# Nanobody swaps against a Gordonia YbaB/EbfC DNA-binding family protein

Target sequence: MTAHHGEAAPTVHADEPDHGPWKALHQSAHARSRSGALAVTTTYQGLPLSVRIEPSTLDKDPAVLAGEILRLCKQSAMSAGIRLREDLLASGMARDLVEQMHLPTPDDLARAEYQDDADADAPASWLRRG

Starting nanobody binder, numbered sequentially along the chain: EVQLVESGGGLVQPGGSLRLSCAASGYTFSINASGWYRQAPGKGREFVAAIIRSGGTSYADSVKGRFTISRDNSKNTVYLQMNSLRAEDTAVYYCAALTLGLIPSDYWGQGTQVTVSS

Folding the sequences together gives this model.
């Protein structure tokens, strides 16, 4: 006797479309500051679901801190776009076609993260010599 | 928002042809990519063909040379011309559209059945 499952076949799940091959659009996304002292979890659209703030960051100007959190939400959405690129390729779409769609790249995210000094612990005066 | 309505599925003999249509409505000029995926009973959803805004196309190896994707922008409609149909092409065919920008979104039709049977 091999009784199992009430789960619908992969083609149809209980009155909803298949999950589809574009999984990134249906998963939460994440971003964190370079030190990890700030982190966000967002929808794939960048809408915040949770924010983690370590106490050491609370000595910042609240407006500065709020701007950093907003930038992390944008970076989170960027990371979701990078995963969407991966999903499209994995589904079988040609790489040159996916590249023409102008989705975020890992380099775009890295550039955004590098320019974000929200988690800088070093004195800024040391860094201004150059 | 975008809505997709598929049509053109049906029963066809091996070697026959069908043309699927996917009419898009709503905020359609935001669509960056459109395409077709298919799902046979008991199997996962499989890529068939895509067309992007610039006109570039991509096909799964299993359909190259037999299927052609095209777009009529005046009707906001994407077509899949399926020639030389085989039993293994039997599936539910889903139209898909992807909007890109600050916040990407996907849209899917409800699917149209294609059955290739002698």
């Amino acid at each position: 006797m091999t009784a199992h499952h009430g789960e619908a076949a992969p083609t149809v799940h209980a009155d909803e479309p298949d999950h589809g091959p574009w999984k990134a659009l249906h998963q939460s996304a994440h971003a964190r500051s370079r030190s990890g002292a700030l982190a966000v979890t967002t929808t794939y659209q960048g809408l915040p679901l949770s924010v983690r703030i370590e106490p050491s960051t609370l000595d910042k100007d609240p407006a500065v801190l709020a701007g950093e959190i907003l930038r992390l939400c944008k970076q989170s959405a960027m990371s979701a776009g990078i995963r969407l690129r991966e999903d499209l390729l994995a589904s079988g779409m040609a790489r040159d076609l996916v590249e023409q769609m102008h989705l975020p790249t890992p380099d775009d995210l890295a550039r955004a993260e590098y320019q974000d000094d929200a988690d800088a612990d070093a004195p800024a005066s040391w860094l201004r010599r150059g | 928002e975008v809505q997709l309505v598929e049509s053109g599925g049906g029963l066809v003999q091996p070697g026959g042809s069908l043309r699927l249509s996917c009419a898009a409505s709503g905020y359609t000029f935001s669509i960056n990519a459109s395409g077709w995926y298919r799902q046979a009973p008991g199997k996962g959803r499989e890529f068939v063909a895509a067309i992007i805004r610039s006109g570039g196309t991509s096909y799964a190896d299993s359909v190259k040379g037999r299927f052609t994707i095209s777009r009529d922008n005046s009707k906001n409609t994407v077509y899949l011309q399926m020639n030389s149909l085989r039993a293994e092409d039997t599936a539910v065919y889903y139209c898909a559209a992807l909007t890109l920008g600050l916040i990407p979104s996907d849209y899917w039709g409800q699917g149209t059945q294609v059955t290739v049977s002698s």

All structures and binding effects here are computed rather than measured, and they may be mistaken.

## Leucine 98 to isoleucine

How does this CDR3 swap compare with the starting design? It is predicted to underperform, so the starting design stays.

The binder's Leu98 rests against the target's Trp22, Leu84 and Leu88, while isoleucine loses Leu84. Isoleucine is just as hydrophobic but branches closer to the backbone, which suggests that shape matters in this patch.

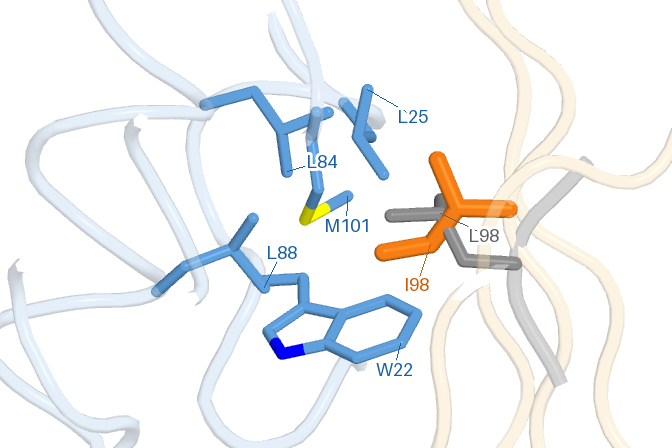
Leucine 98 to isoleucine near target Trp22, Leu84 and Leu88, with the old side chain gray, the new one orange and target residues blue. The close-ups each come from a single predicted structure, whose polar contacts are dashed; a bond that most other predictions lack is treated as absent in the text.

## Isoleucine 52 to lysine, threonine 57 to valine, aspartate 106 to serine

True or false: these swaps weaken predicted binding? True, and by a large margin, so none is kept.

The candidate has no reliable placement on the target. Before, CDR2's Ile52 lay against target Leu97, Gln100 and Met101, and Thr57 grazed Leu97. CDR3's Asp106 met target Trp22 and Leu25 and hydrogen-bonded to His26. A charge on a hydrophobic patch and a lost carboxylate are both plausible costs, but they cannot be separated here.

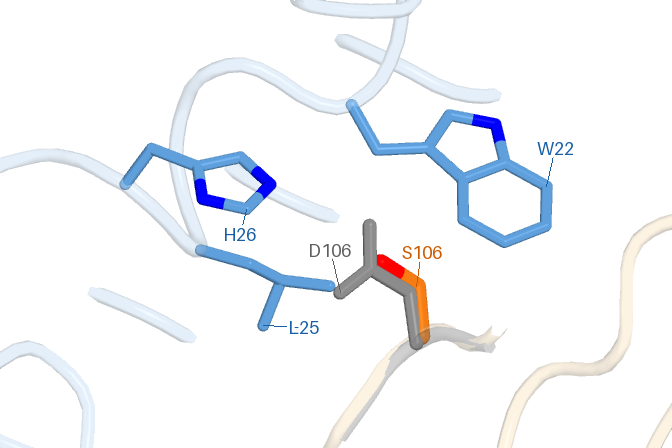
Aspartate 106 to serine, overlaid on the earlier pose near target Trp22, Leu25 and His26.

## Alanine 33 to leucine

Does this CDR1 swap strengthen the binder's predicted hold? Yes, modelled binding improves, and this candidate becomes the best design so far.

Ala33 only brushes the target's Met101, whereas leucine nestles against Trp22, Met93 and Met101. The larger side chain probably fills a hydrophobic gap that a methyl group leaves open. The binder's Pro104 also gains a backbone hydrogen bond with target Tyr44.

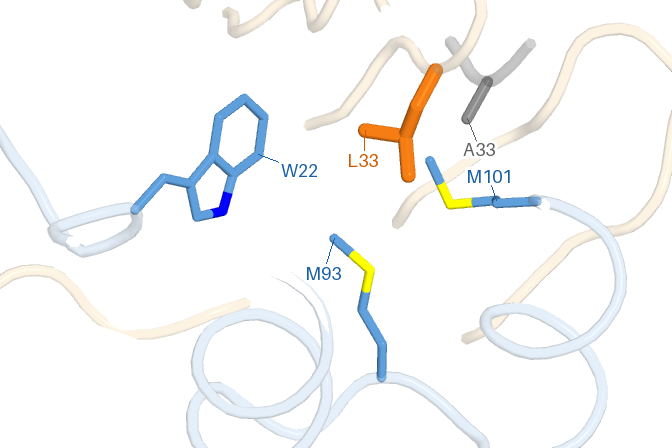
Alanine 33 to leucine beside target Trp22, Met93 and Met101.

## Leucine 102 to glycine

How does this CDR3 swap fare against the best design so far? The two probably match, and Leu102 stays.

Neither residue makes a lasting contact with the target, so removing the side chain appears to cost the interface little.

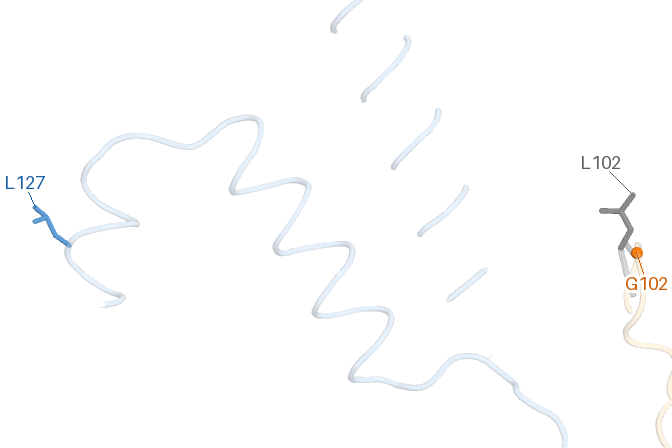
Leucine 102 to glycine, shown with target Leu127.

## Serine 54 to proline

True or false: this CDR2 swap makes a weaker binder in the model? False; predicted binding barely shifts, and Ser54 stays.

Serine hydrogen-bonds to the target's Gln100, while proline has no hydroxyl and no persistent contact. Elsewhere, contact with target Gln45 passes from the binder's Ile103 to Pro104. The serine's bond seems dispensable.

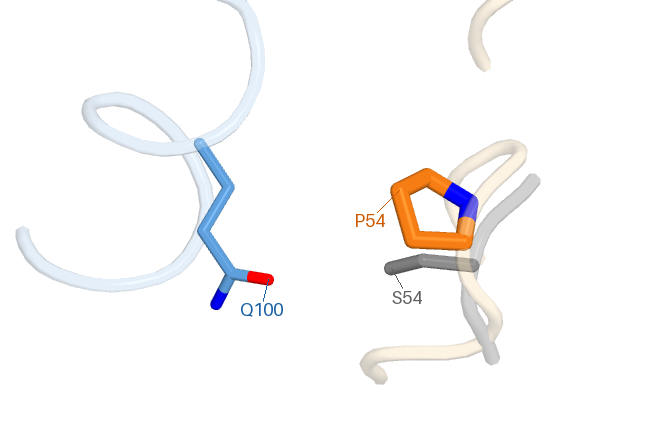
Serine 54 to proline beside target Gln100.

## Glycine 101 to aspartate, serine 105 to arginine, aspartate 106 to alanine

Do these CDR3 swaps tighten the predicted grip? No, binding is expected to weaken, and all are dropped.

Binder position 101 has no stable contact either way, and position 105 goes from skimming target Leu25 and Tyr44 to skimming Tyr44 and Gln45. Ala106 keeps target Trp22 but loses Leu25 and His26, including the hydrogen bond. The binder also moves, and its Pro104 loses the bond to target Tyr44. Losing Asp106 is a likely contributor, though it is not isolated.

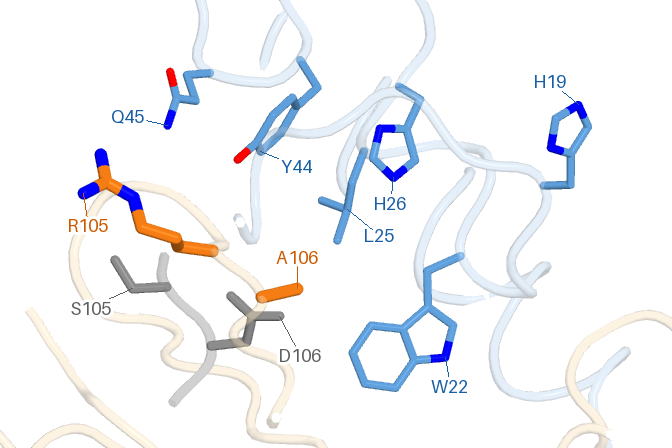
Aspartate 106 to alanine and serine 105 to arginine near target Trp22, Leu25, His26, Tyr44 and Gln45.

## Aspartate 106 to phenylalanine

How does this swap measure up to the best design so far? It is predicted to fall far short, so Asp106 remains.

The binder shifts, and phenylalanine retains only the target's Trp22, giving up Leu25 and His26. Its bulky ring cannot replace the carboxylate's hydrogen bond to the histidine. This lone swap suggests that the site favors a compact polar partner over added hydrophobic surface.

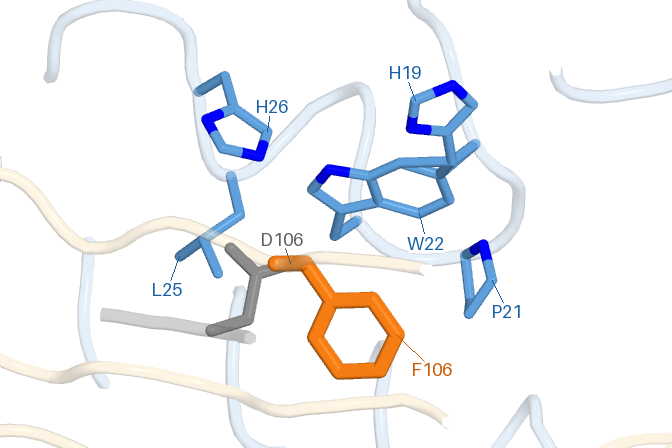
Aspartate 106 to phenylalanine near target Trp22, Leu25 and His26.

## Leucine 100 to valine

True or false: this CDR3 swap lowers predicted affinity? False; it is nearly unchanged, and Leu100 stays.

Leucine touches the target's Met101 and Leu103, while the shorter valine reaches only Leu103. The binder's Leu98 picks up target Met101, which may offset the loss.

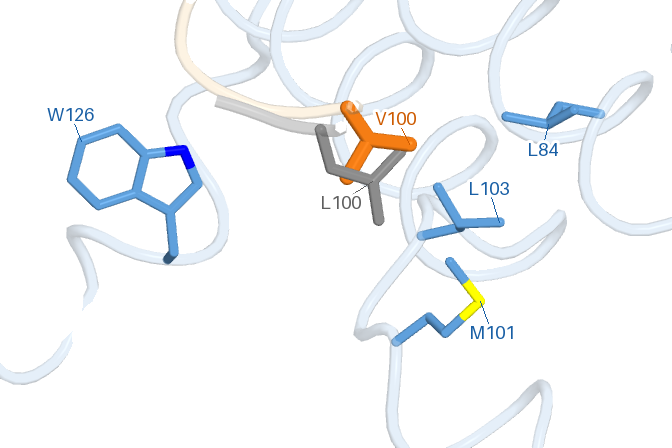
Leucine 100 to valine near target Leu84, Met101, Leu103 and Trp126.

## Isoleucine 103 to alanine

Does this CDR3 swap strengthen modelled binding? No, it stays roughly where it was, and the swap is not adopted.

Isoleucine leans on the target's Gln45, which alanine scarcely reaches. A hydrophobic side chain against this polar loop residue apparently adds little.

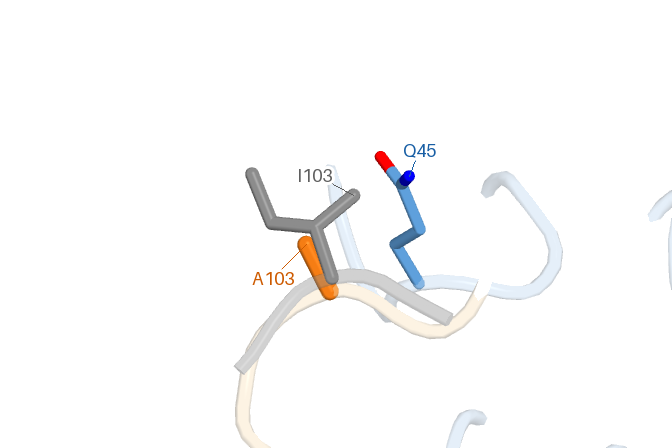
Isoleucine 103 to alanine beside target Gln45.

## Glycine 56 to serine, isoleucine 103 to asparagine, serine 105 to glycine

How does this candidate compare with the best design so far? It is predicted to outperform it, and all the swaps are carried forward alongside Leu33.

In CDR2, Gly56 grazes target Leu97, whereas serine hydrogen-bonds to Gln100. In CDR3, Asn103 has only slight contact with target Gln45, and the binder's Pro104 settles against that residue instead. Position 105 brushes target Leu25 and Tyr44 as before. The new bond or a better-seated loop could help, but no single swap can take the credit.

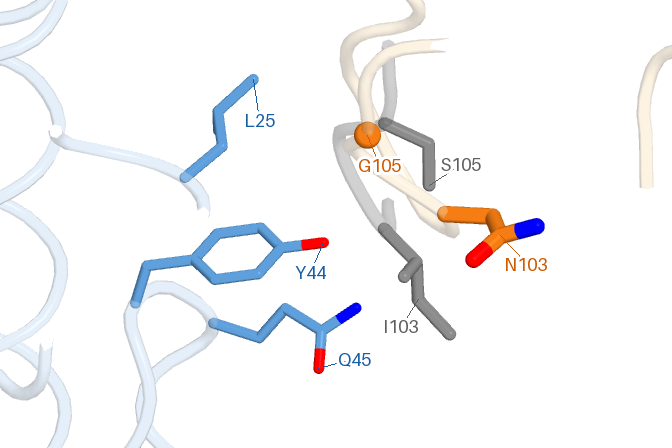
Serine 105 to glycine and isoleucine 103 to asparagine near target Leu25, Tyr44 and Gln45.

## Threonine 99 to valine

True or false: this CDR3 swap weakens computed binding? False; the prediction hardly moves, and Thr99 stays.

Valine trades a hydroxyl for a methyl while keeping a similar shape. Neither residue consistently engages the target, which probably explains the tolerance.

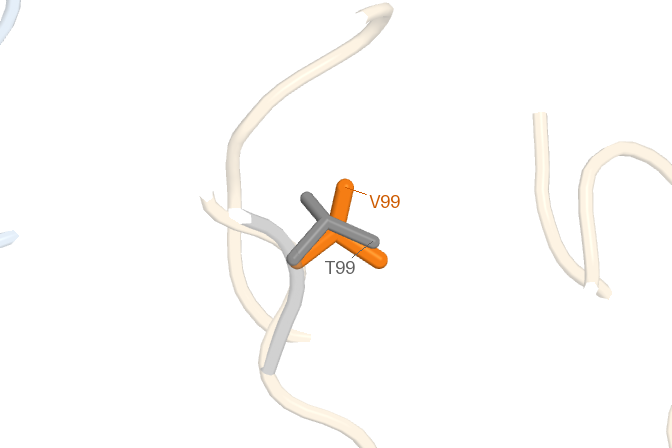
Threonine 99 to valine, with no target residue close enough to draw.

## Leucine 33 to isoleucine, leucine 98 to isoleucine, aspartate 106 to isoleucine

Do these swaps strengthen the predicted hold? No, modelled binding becomes far weaker, and none is kept.

No dependable bound arrangement emerges. The original residues all touch the target's Trp22, with Leu33 also reaching Met93 and Met101, Leu98 reaching Leu84 and Leu88, and Asp106 bonding to His26. Ile98 already fared worse alone, and Ile106 cannot supply that side-chain bond. Several disruptions around the tryptophan may add up, though their shares are unknown.

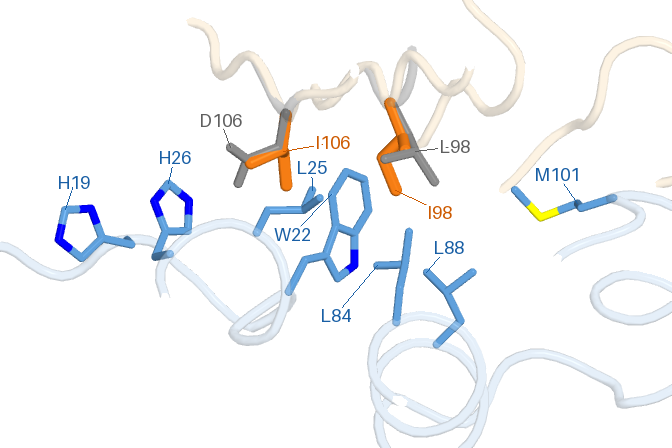
Aspartate 106 to isoleucine and leucine 98 to isoleucine, overlaid on the earlier pose near target Trp22, His26, Leu84 and Leu88.

## Asparagine 32 to aspartate

How does this CDR1 swap affect the best design so far? The candidate probably matches it, so Asn32 stays.

Both side chains make only glancing contact with the target's Met101. The added negative charge seems too peripheral to matter.

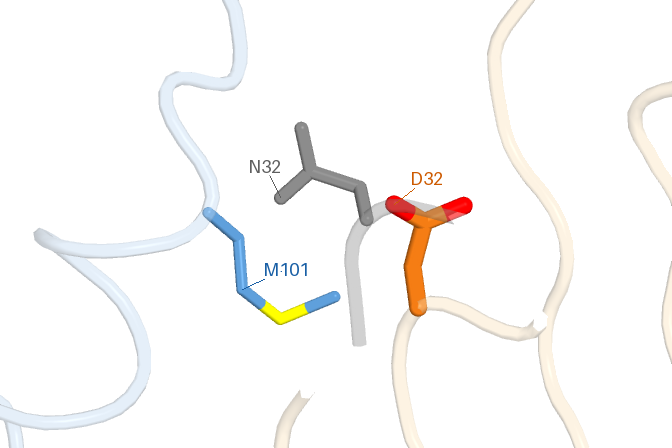
Asparagine 32 to aspartate beside target Met101.

## Serine 56 to glycine

True or false: this reversal makes the binder weaker in the prediction? False; computed binding is about the same, and Ser56 is retained.

Glycine gives up the hydrogen bond to target Gln100 and merely skims Leu97. The binder's framework Tyr37 also loses contact with target Met93. Since these losses have little effect, Ser56 alone is unlikely to explain the earlier gain.

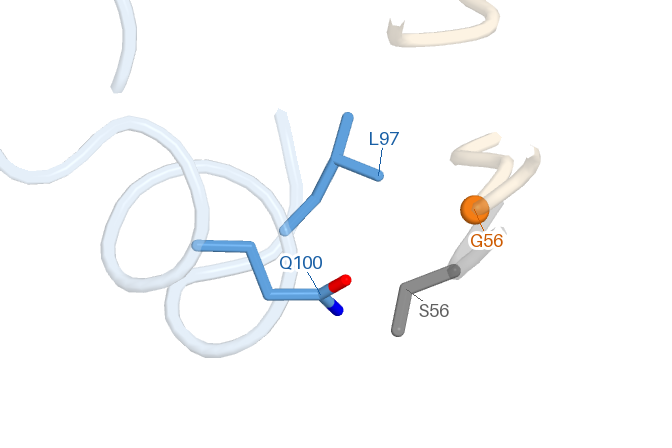
Serine 56 to glycine near target Leu97 and Gln100.

## Proline 104 to glycine, glycine 105 to tyrosine, aspartate 106 to alanine

Do these CDR3 swaps improve predicted binding? No, it falls sharply, and they are discarded.

The binder shifts, and each swapped residue forms a backbone hydrogen bond with target Tyr44. Gly104 also bonds to target Gln45, and Tyr105 lies against it. However, Pro104's close fit against target Tyr44 and Gln45 is gone, Ala106 loses target His26, and the binder's Leu98 leaves target Leu88. The new bonds apparently cannot make up for the combined losses.

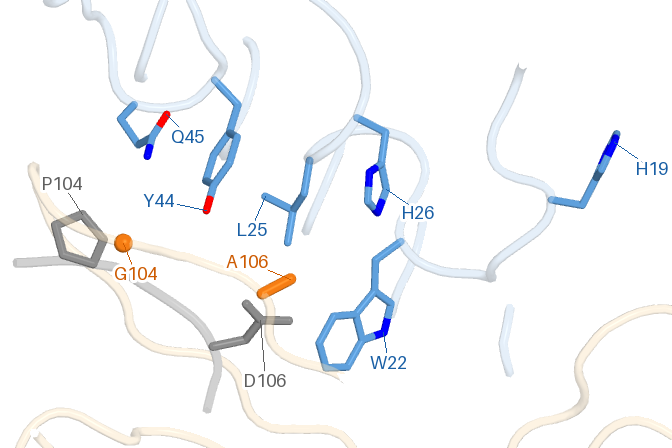
Aspartate 106 to alanine and proline 104 to glycine near target His26, Tyr44 and Gln45.

## Leucine 33 to asparagine, alanine 97 to phenylalanine, leucine 98 to methionine

How does this candidate fare against the best design so far? It is expected to do far worse, so the swaps are dropped.

Polar Asn33 keeps none of leucine's contacts, Phe97 loses alanine's light touch on target Trp22, and Met98 holds Trp22 but not Leu84 or Leu88. As the binder moves, its Tyr37 loses contacts with target Trp22 and Ser91. New hydrogen bonds link binder Arg45 to target Asp18's backbone and binder Asp106 to target His19, but they seem a poor trade for the hydrophobic core.

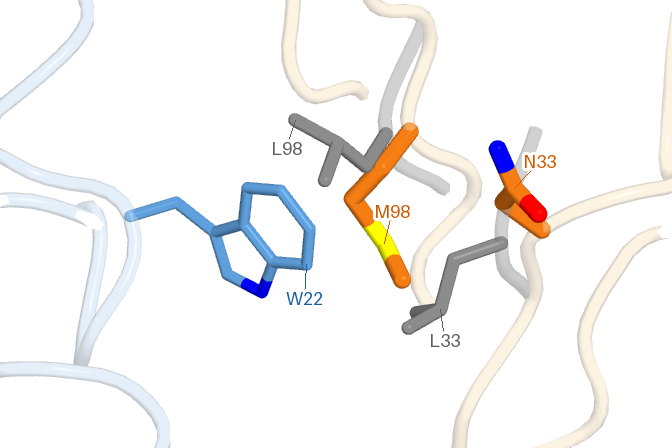
Leucine 98 to methionine and leucine 33 to asparagine near target Trp22, with the old binder overlaid on the new pose.

## Leucine 33 to lysine, isoleucine 52 to leucine, serine 58 to lysine

True or false: these swaps weaken modelled binding? True, the predicted loss is large, and none is kept.

The candidate finds no trustworthy position on the target. Previously, Leu33 and Ile52 covered a largely hydrophobic target surface including Met93, Leu97 and Met101, while CDR2's Ser58 touched Leu97 and hydrogen-bonded to Ala94's backbone. Long, charged lysines probably suit this surface poorly, though no swap is tested separately.

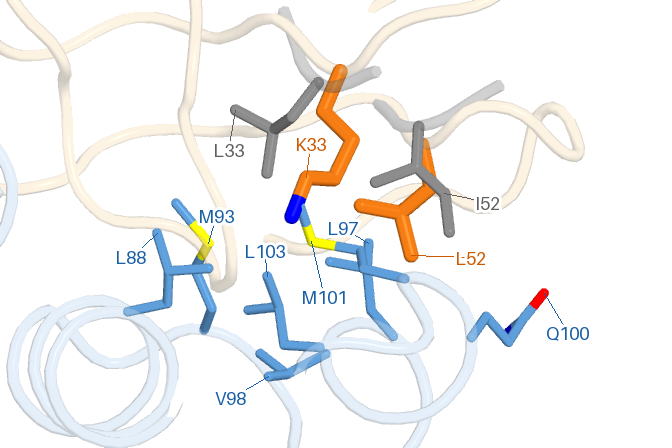
Leucine 33 to lysine and isoleucine 52 to leucine, overlaid on the earlier pose near target Met93, Leu97, Gln100 and Met101.

## Asparagine 103 to phenylalanine

Does this CDR3 swap strengthen the predicted hold? No, computed binding is essentially level, and Asn103 stays.

Both residues only graze the target's Gln45. Together with the alanine result, this suggests that the position accepts very different side chains.

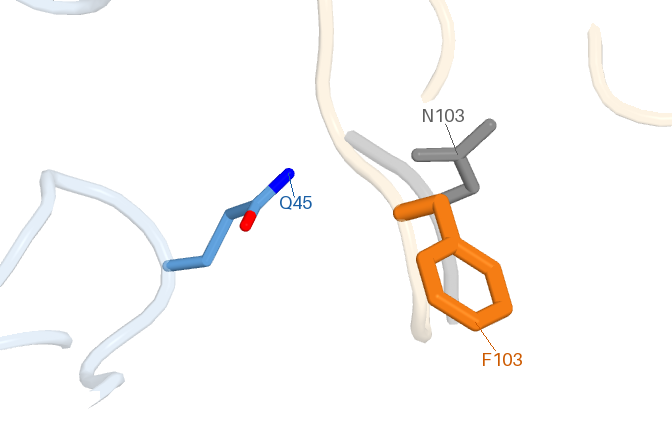
Asparagine 103 to phenylalanine beside target Gln45.

## The resulting design and what the target favors

The best design overall carries alanine 33 to leucine, glycine 56 to serine, isoleucine 103 to asparagine and serine 105 to glycine. It is predicted to bind far better than the starting design, with a confidently modelled interface.

Final sequence: EVQLVESGGGLVQPGGSLRLSCAASGYTFSINLSGWYRQAPGKGREFVAAIIRSGSTSYADSVKGRFTISRDNSKNTVYLQMNSLRAEDTAVYYCAALTLGLNPGDYWGQGTQVTVSS

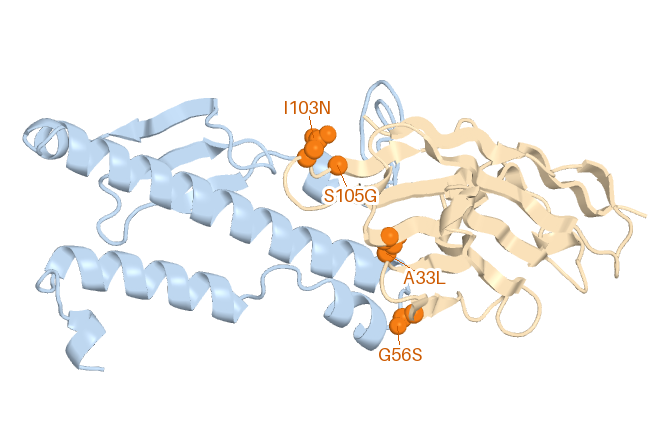
The final complex, with the target pale blue, the binder pale orange and side chains that differ from the start as orange spheres.

The predictions favor well-fitted hydrophobic side chains around the target's Trp22 and its helical patch from Leu84 to Met101. Leucine suits binder position 33, where it beats alanine, and position 98, where it beats isoleucine. The binder's Ile52 extends this cover, and its Tyr37, Phe47, Ala50, Ala96 and Trp108 line the same surface, although none is tested alone.

Among polar contacts, the predictions favor keeping binder Asp106 against target His26, since every candidate replacing it fares worse. Binder Ser58 and Pro104 bond to target Ala94 and Tyr44, with less direct evidence of their value. Binder positions 32, 54, 56, 99, 100, 102 and 103 tolerate the single swaps tried.

The predictions disfavor phenylalanine at binder position 106 and combinations that put charged or polar residues at 33 or 52. They also argue against trading the hydrophobic fit for extra hydrogen bonds at its edge.